Engineer: The problem is how to cover a strip of hydrophobic side chains bordered by lysine, arginines and glutamates. The target is a bacteriohemerythrin from Comamonadaceae: MSTLEWTPDMDTGIAEIDGQHRRIVEYINMLHEVRQTPDRQRLGEVIAEMVDYTISHFAFEEALIEEAGYVFSGPHKKVHELFTRRVAEMQSRFDSGEDVSEELHGMLSRWLFNHIRNEDHGYVEAVLAYQRKALIKQGLAPAPQPEPVAVAPAAVEAPQKGWLARMLGL

The starting design is an 81-residue minibinder: NDDELEELINEELLRRFKSIMRSFIEIFIDFDLSREDFREVLEIMRDTYDLVLEGKINEDFRRRLRREYRKYVRILYELMQ

Predicted structure:
Amino acid sequence: MSTLEWTPDMDTGIAEIDGQHRRIVEYINMLHEVRQTPDRQRLGEVIAEMVDYTISHFAFEEALIEEAGYVFSGPHKKVHELFTRRVAEMQSRFDSGEDVSEELHGMLSRWLFNHIRNEDHGYVEAVLAYQRKALIKQGLAPAPQPEPVAVAPAAVEAPQKGWLARMLGL
Amino acid sequence: NDDELEELINEELLRRFKSIMRSFIEIFIDFDLSREDFREVLEIMRDTYDLVLEGKINEDFRRRLRREYRKYVRILYELMQ
Repeated sequence: MSTLEWTPDMDTGIAEIDGQHRRIVEYINMLHEVRQTPDRQRLGEVIAEMVDYTISHFAFEEALIEEAGYVFSGPHKKVHELFTRRVAEMQSRFDSGEDVSEELHGMLSRWLFNHIRNEDHGYVEAVLAYQRKALIKQGLAPAPQPEPVAVAPAAVEAPQKGWLARMLGL
Repeated sequence: NDDELEELINEELLRRFKSIMRSFIEIFIDFDLSREDFREVLEIMRDTYDLVLEGKINEDFRRRLRREYRKYVRILYELMQ
């Protein structure tokens, strides 16, 4: 299997989701490269990091789409659960000494990549609508357009905005 | 008008339903799932079907949705043979 390529149609427009999806594609490609070299310790590190990251991404995404009221959040979560269960079984086989790297890479390249590419756009409108409603309910205009006067954003405000961006995963 | 909006909503629901059903089929193809997993996926597919039907009275939509649901269930059974 050749290296996976990011294409513009994979962008959802939800920055944190897009960043997480790009990271997953990077892990899949890293697994491809590392499995070319007989280094079981390195291979194990990549597998563990990728699995942990994917599970964390699923948890983040599931909470986001459930909170947004996406009508298919339940089925979407169930698909993630089936995938996660299978990957955990493969990681256990790896930990016991079996070489699962080709099988794991193949599964990730076929299923996980296509899941990200095709299924994860289904919730975008629901998420964005929810986020706009939440800002309006708090008494704010649609997504704040802070136009800090150059004098007004003196040092103090800049650290607050940077901190907020880090919290939102920007 | 309300009829045009309802039609657009139903078309989007049908499209999403088909996409989700394909996702369940893809799991079987890629994961070599067991007979226990087969039963679990069938239940999820049915629950998803019931969810989309909830509150829908349009006969054409209900007929189209049932046709798609039955199609994907048949595919899943064929994968288990």

Analyst: Every structure and binding effect here is computed, not measured. The binder lays two helices and their connecting loop along the target's F72, P75, V79, L82 and F83. Each candidate is compared with the template, the best design so far.

Engineer: The first candidate changes helix 1 with I20F and F24V. I20 touches the target's F72, and F24 rests on P75 and V79. How would you describe the impact on binding?

Analyst: Negligible, most likely. The binder repositions, with F20 covering F72, P75 and H76 while V24 only grazes V79. The new ring may make up for the lost one. The template stays.

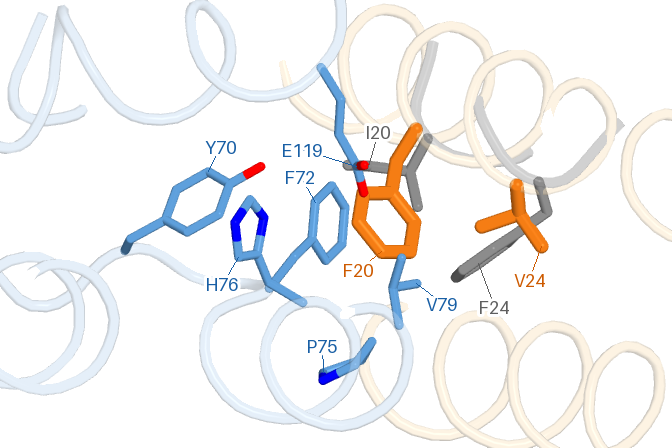
I20F and F24V near the target's F72, P75, H76 and V79, with old side chains gray, new ones orange and target residues blue. Only one of the repeated predictions is pictured each time, with dashes for its possible hydrogen bonds; some don't hold up in repeat predictions, and the text doesn't count them.

Engineer: L51, in helix 2, touches the target's V71. Weaker or stronger with L51H?

Analyst: Stronger, by prediction, so this becomes the template. Histidine keeps the V71 contact, and a shift brings the binder's F17 onto F72 and I20 onto P75. The gain may come from that reseating.

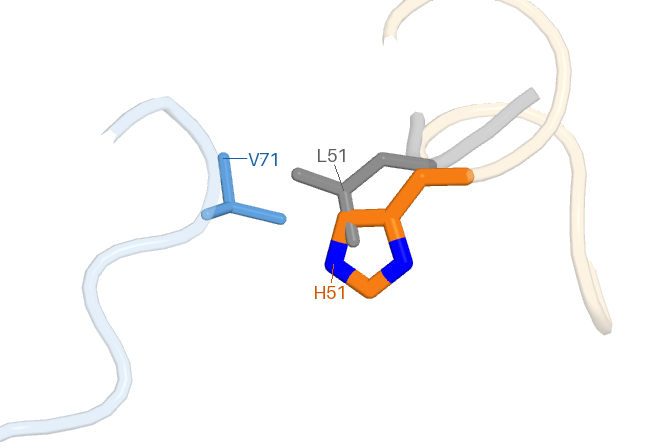
L51H beside the target's V71.

Engineer: I44, in helix 2, now lies against the target's P75 and K78. Does I44T enhance binding?

Analyst: No, it is predicted to be essentially unaltered, and is not kept. The binder moves, but threonine holds both contacts and adds G74. A small branched side chain seems sufficient.

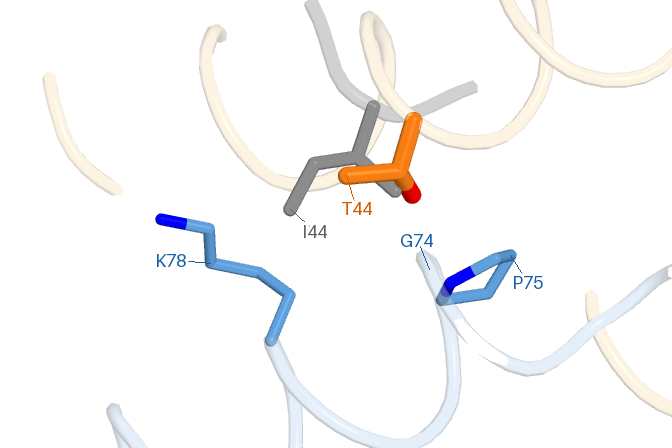
I44T with the target's G74, P75 and K78.

Engineer: F24 covers the target's P75, K78 and V79. Is F24R worth pursuing?

Analyst: No, predicted binding is far worse. Arginine touches V79 and forms a salt bridge with E119, but leaves P75 and K78 as the binder shifts. An ion pair apparently cannot replace that nonpolar cover.

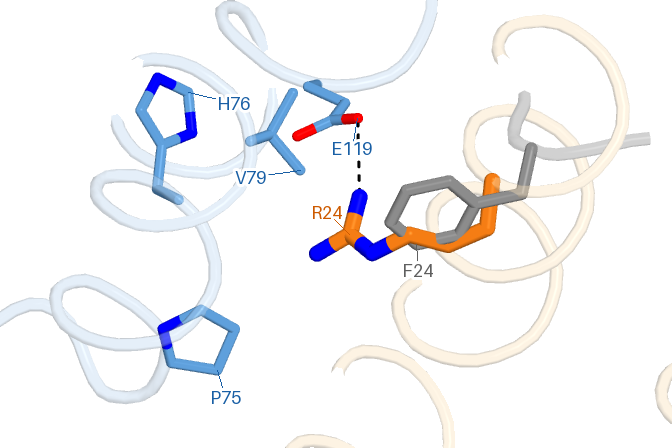
F24R among the target's P75, H76, V79 and E119.

Engineer: E40, in helix 2, forms a salt bridge with the target's K78. What is the impact of E40L?

Analyst: Strongly negative, most likely. The binder moves, and leucine only brushes L82 and R85. It probably gives up the charge pairing for little packing in return.

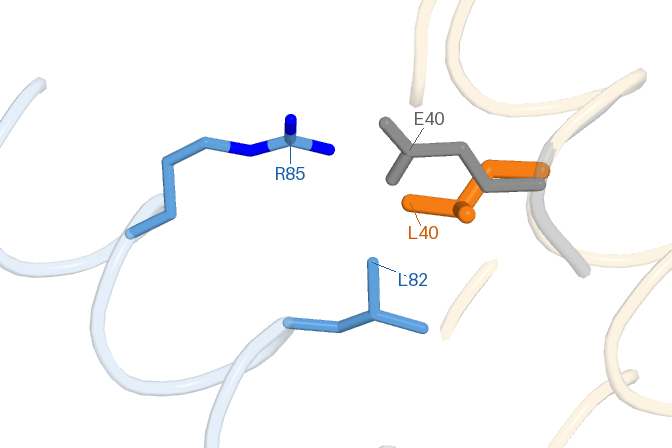
E40L near the target's L82 and R85.

Engineer: F24S and I44W come together, replacing residues that both touch the target's P75 and K78. Weaker or stronger?

Analyst: Much weaker in the prediction, with no reliable placement of the binder. Lost packing at 24 or crowding at 44 could be responsible, but this candidate cannot separate them.

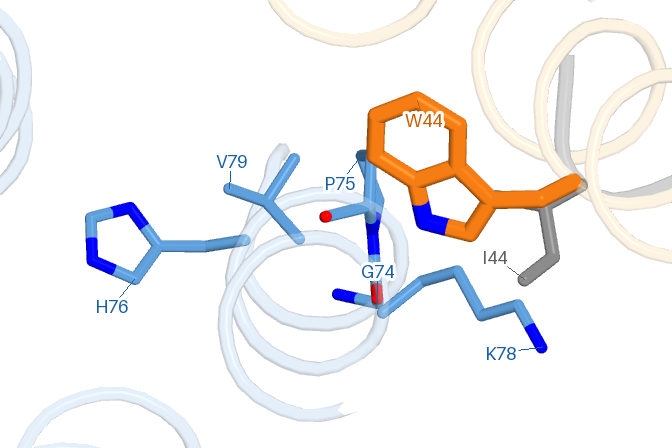
I44W laid onto the template's pose, near the target's P75, K78 and V79.

Engineer: V41, in helix 2, only skims the target's L82. Does V41K enhance binding?

Analyst: No, predicted binding is greatly diminished. Lysine finds no lasting partner and the binder shifts. Its D37 loses R85, and E40 trades K78 for R85. Added positive charge may disturb those neighbouring pairs.

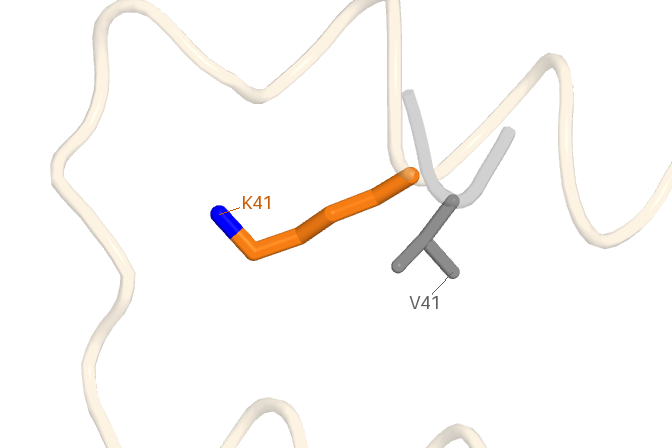
V41K, with no target residue close enough to be drawn.

Engineer: I25, in helix 1, makes no consistent contact with the target. Is I25H worth pursuing?

Analyst: Yes, it is predicted to bind better, and it joins L51H in the template. Histidine has no stable partner either. The binder's R16 gains a hydrogen bond to the N118 backbone while F31 loses W111, but the contacts do not clearly explain the gain.

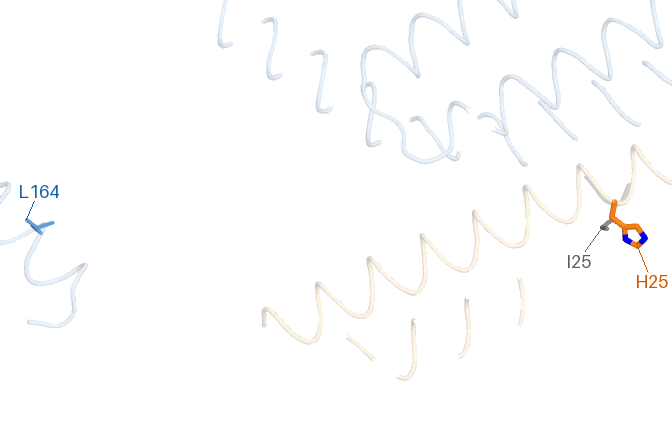
I25H with the target's L164.

Engineer: F31, in the connecting loop, nestles against the target's L82, F83, R86 and M107. What is the impact of F31E?

Analyst: Strongly negative, most likely. Glutamate makes only glancing contact with R86. Despite that nearby positive charge, a carboxylate seems ill suited to this largely nonpolar patch.

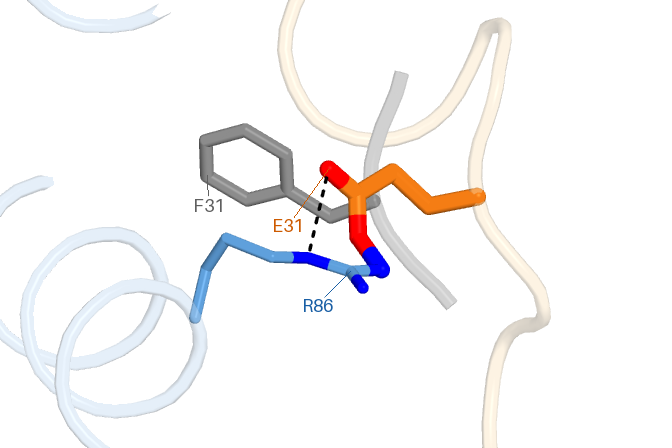
F31E near the target's R86.

Engineer: Back to I44, against the target's P75 and K78. Weaker or stronger with I44R?

Analyst: Predicted to be much weaker, although arginine keeps both contacts. Since threonine is tolerated, the trouble may be length or positive charge beside K78 rather than polarity itself.

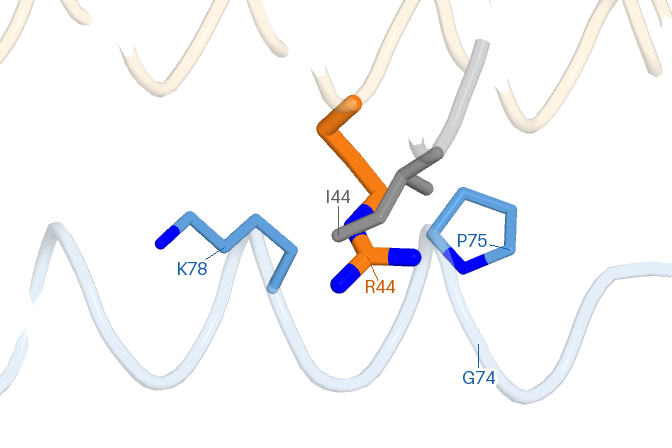
I44R with the target's G74, P75 and K78.

Engineer: Now F24V alone, replacing the ring over the target's P75, K78 and V79. Is binding enhanced?

Analyst: No, it falls sharply in the prediction. Valine scarcely reaches V79 and L82. That supports the idea that I20F compensates in the first candidate, though the templates differ.

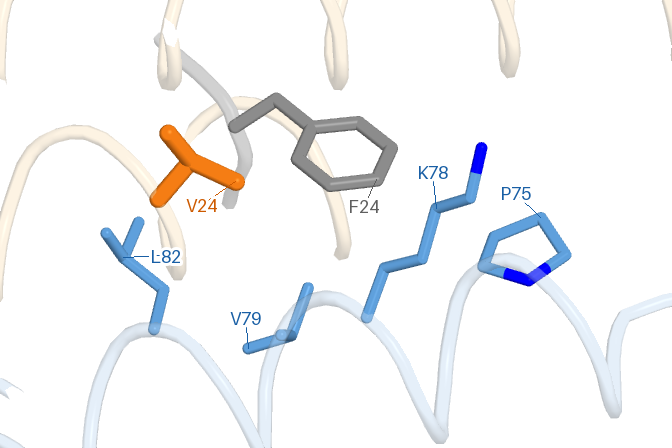
F24V among the target's P75, K78, V79 and L82.

Engineer: Is F31M worth pursuing, where the ring meets the target's L82, F83, R86 and M107?

Analyst: No, it is expected to bind far worse. Methionine loses L82 but keeps the others. Hydrophobicity alone seems insufficient, and the ring's broad, rigid shape probably matters.

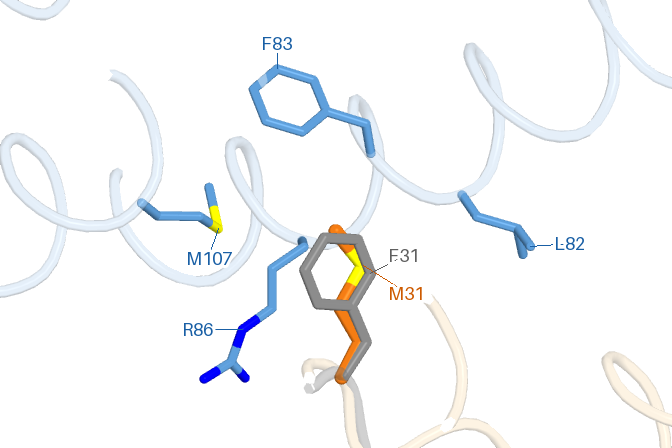
F31M with the target's L82, F83, R86 and M107.

Engineer: And the impact of F24M, at the position covering the target's P75, K78 and V79?

Analyst: Strongly negative, most likely. Methionine retains only P75, suggesting that a flexible chain cannot span this surface as a ring does.

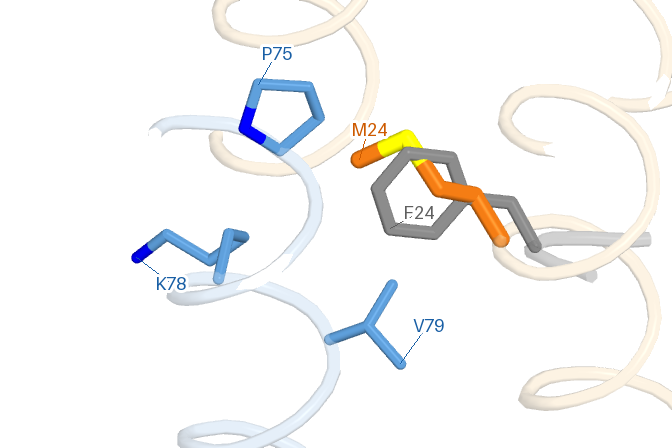
F24M with the target's P75, K78 and V79.

Engineer: R16, in helix 1, touches the target's F72 and G122 and hydrogen-bonds to the N118 backbone. Weaker or stronger with R16W?

Analyst: Neither, by prediction, so the template stays. Tryptophan spreads over F72, N118, E119, H121 and G122, but the backbone bond goes, as does the one from the binder's S19 to E119. The gains and losses may cancel.

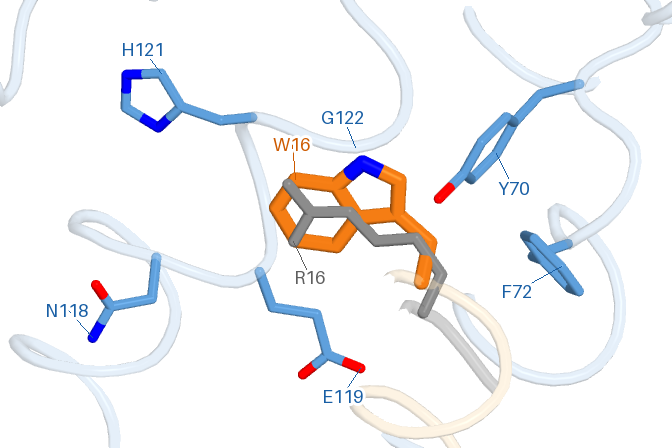
R16W with the target's F72, N118, E119, H121 and G122.

Engineer: F17, in helix 1, leans on the target's F72. Does F17Y enhance binding?

Analyst: No, predicted binding is essentially unaltered, and the mutation is not kept. Tyrosine preserves the ring contact, and its hydroxyl seems to add nothing.

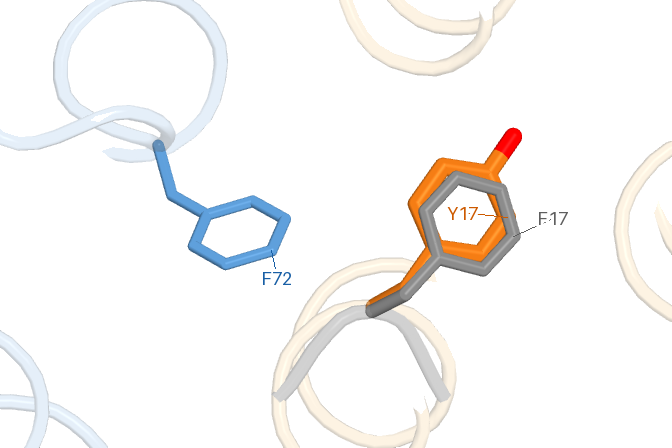
F17Y beside the target's F72.

Engineer: Next are R16Q and S23A, both in helix 1. R16 meets the target's F72, N118 and G122, and S23 hydrogen-bonds to E119. Is the pair worth pursuing?

Analyst: Yes, it is predicted to bind better, and both mutations enter the template. Glutamine still touches F72 and G122 and now hydrogen-bonds to the G122 backbone, while alanine rests against E119. A shorter donor may fit well, and alanine favors helices, but neither mutation can be credited alone.

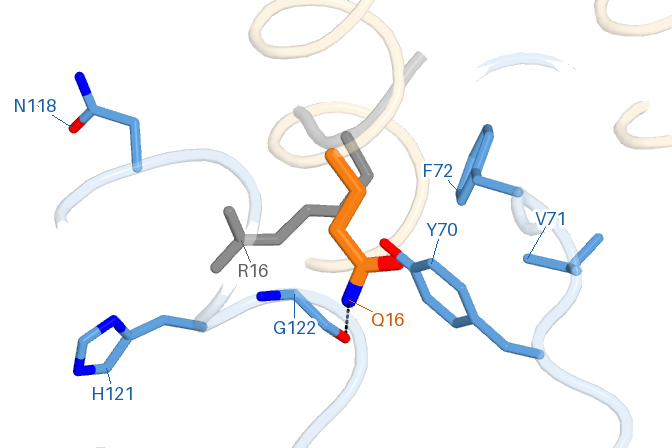
R16Q with the target's F72, N118 and G122.

Engineer: On this template, F31 still contacts the target's L82, F83, R86 and M107. What is the impact of F31E here?

Analyst: Negative, most likely. The binder shifts and glutamate touches only R86, again suggesting that the nonpolar contacts matter.

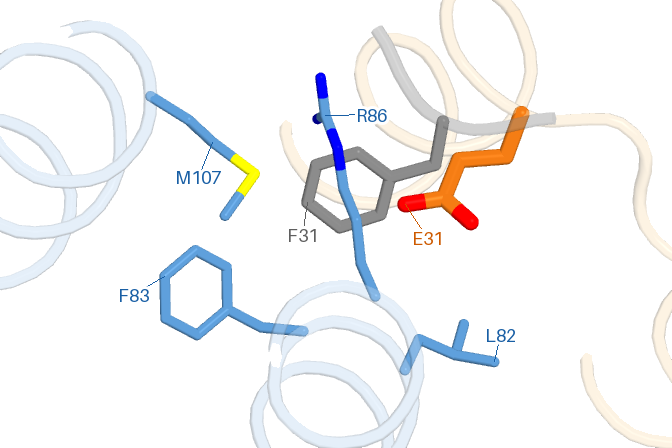
F31E with the target's L82, F83, R86 and M107.

Engineer: Which design comes out best overall?

Analyst: The one carrying R16Q, S23A, I25H and L51H. It has a confidently modelled interface and is predicted to bind far better than the start: NDDELEELINEELLRQFKSIMRAFHEIFIDFDLSREDFREVLEIMRDTYDHVLEGKINEDFRRRLRREYRKYVRILYELMQ

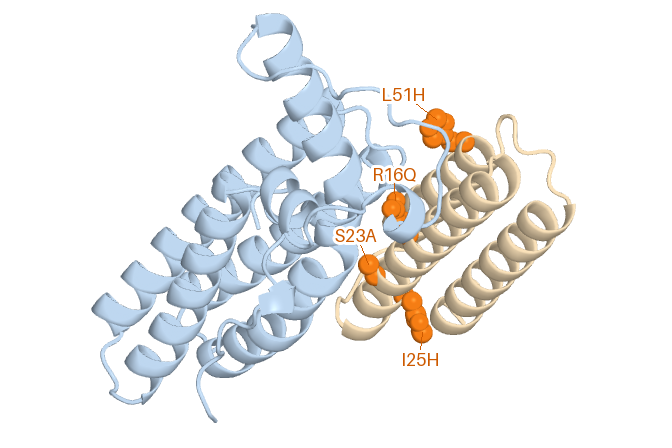
The final complex, with the target pale blue, the binder pale orange and side chains that differ from the start as orange spheres.

Engineer: What does this target want from a binder?

Analyst: The predictions favor phenylalanine at binder position 24, over the target's P75, K78 and V79, and at 31, against L82, F83, R86 and M107. The binder's I27 lies between them, and L13, F17, T48 and V52 surround the target's F72, though of these only 17 is varied.

Along the border, they favor keeping E40 paired with the target's K78. The binder's D37 and D30 also pair with R85 and R110, but are untested. Position 44 suits a compact side chain, isoleucine or threonine. Histidine is favored at 51 and, for unclear reasons, at 25, as is glutamine at 16 together with alanine at 23.

They argue against swapping either key phenylalanine for a charged or flexible side chain, shrinking 24 on its own, making 40 nonpolar, or putting positive charge at 41 or 44.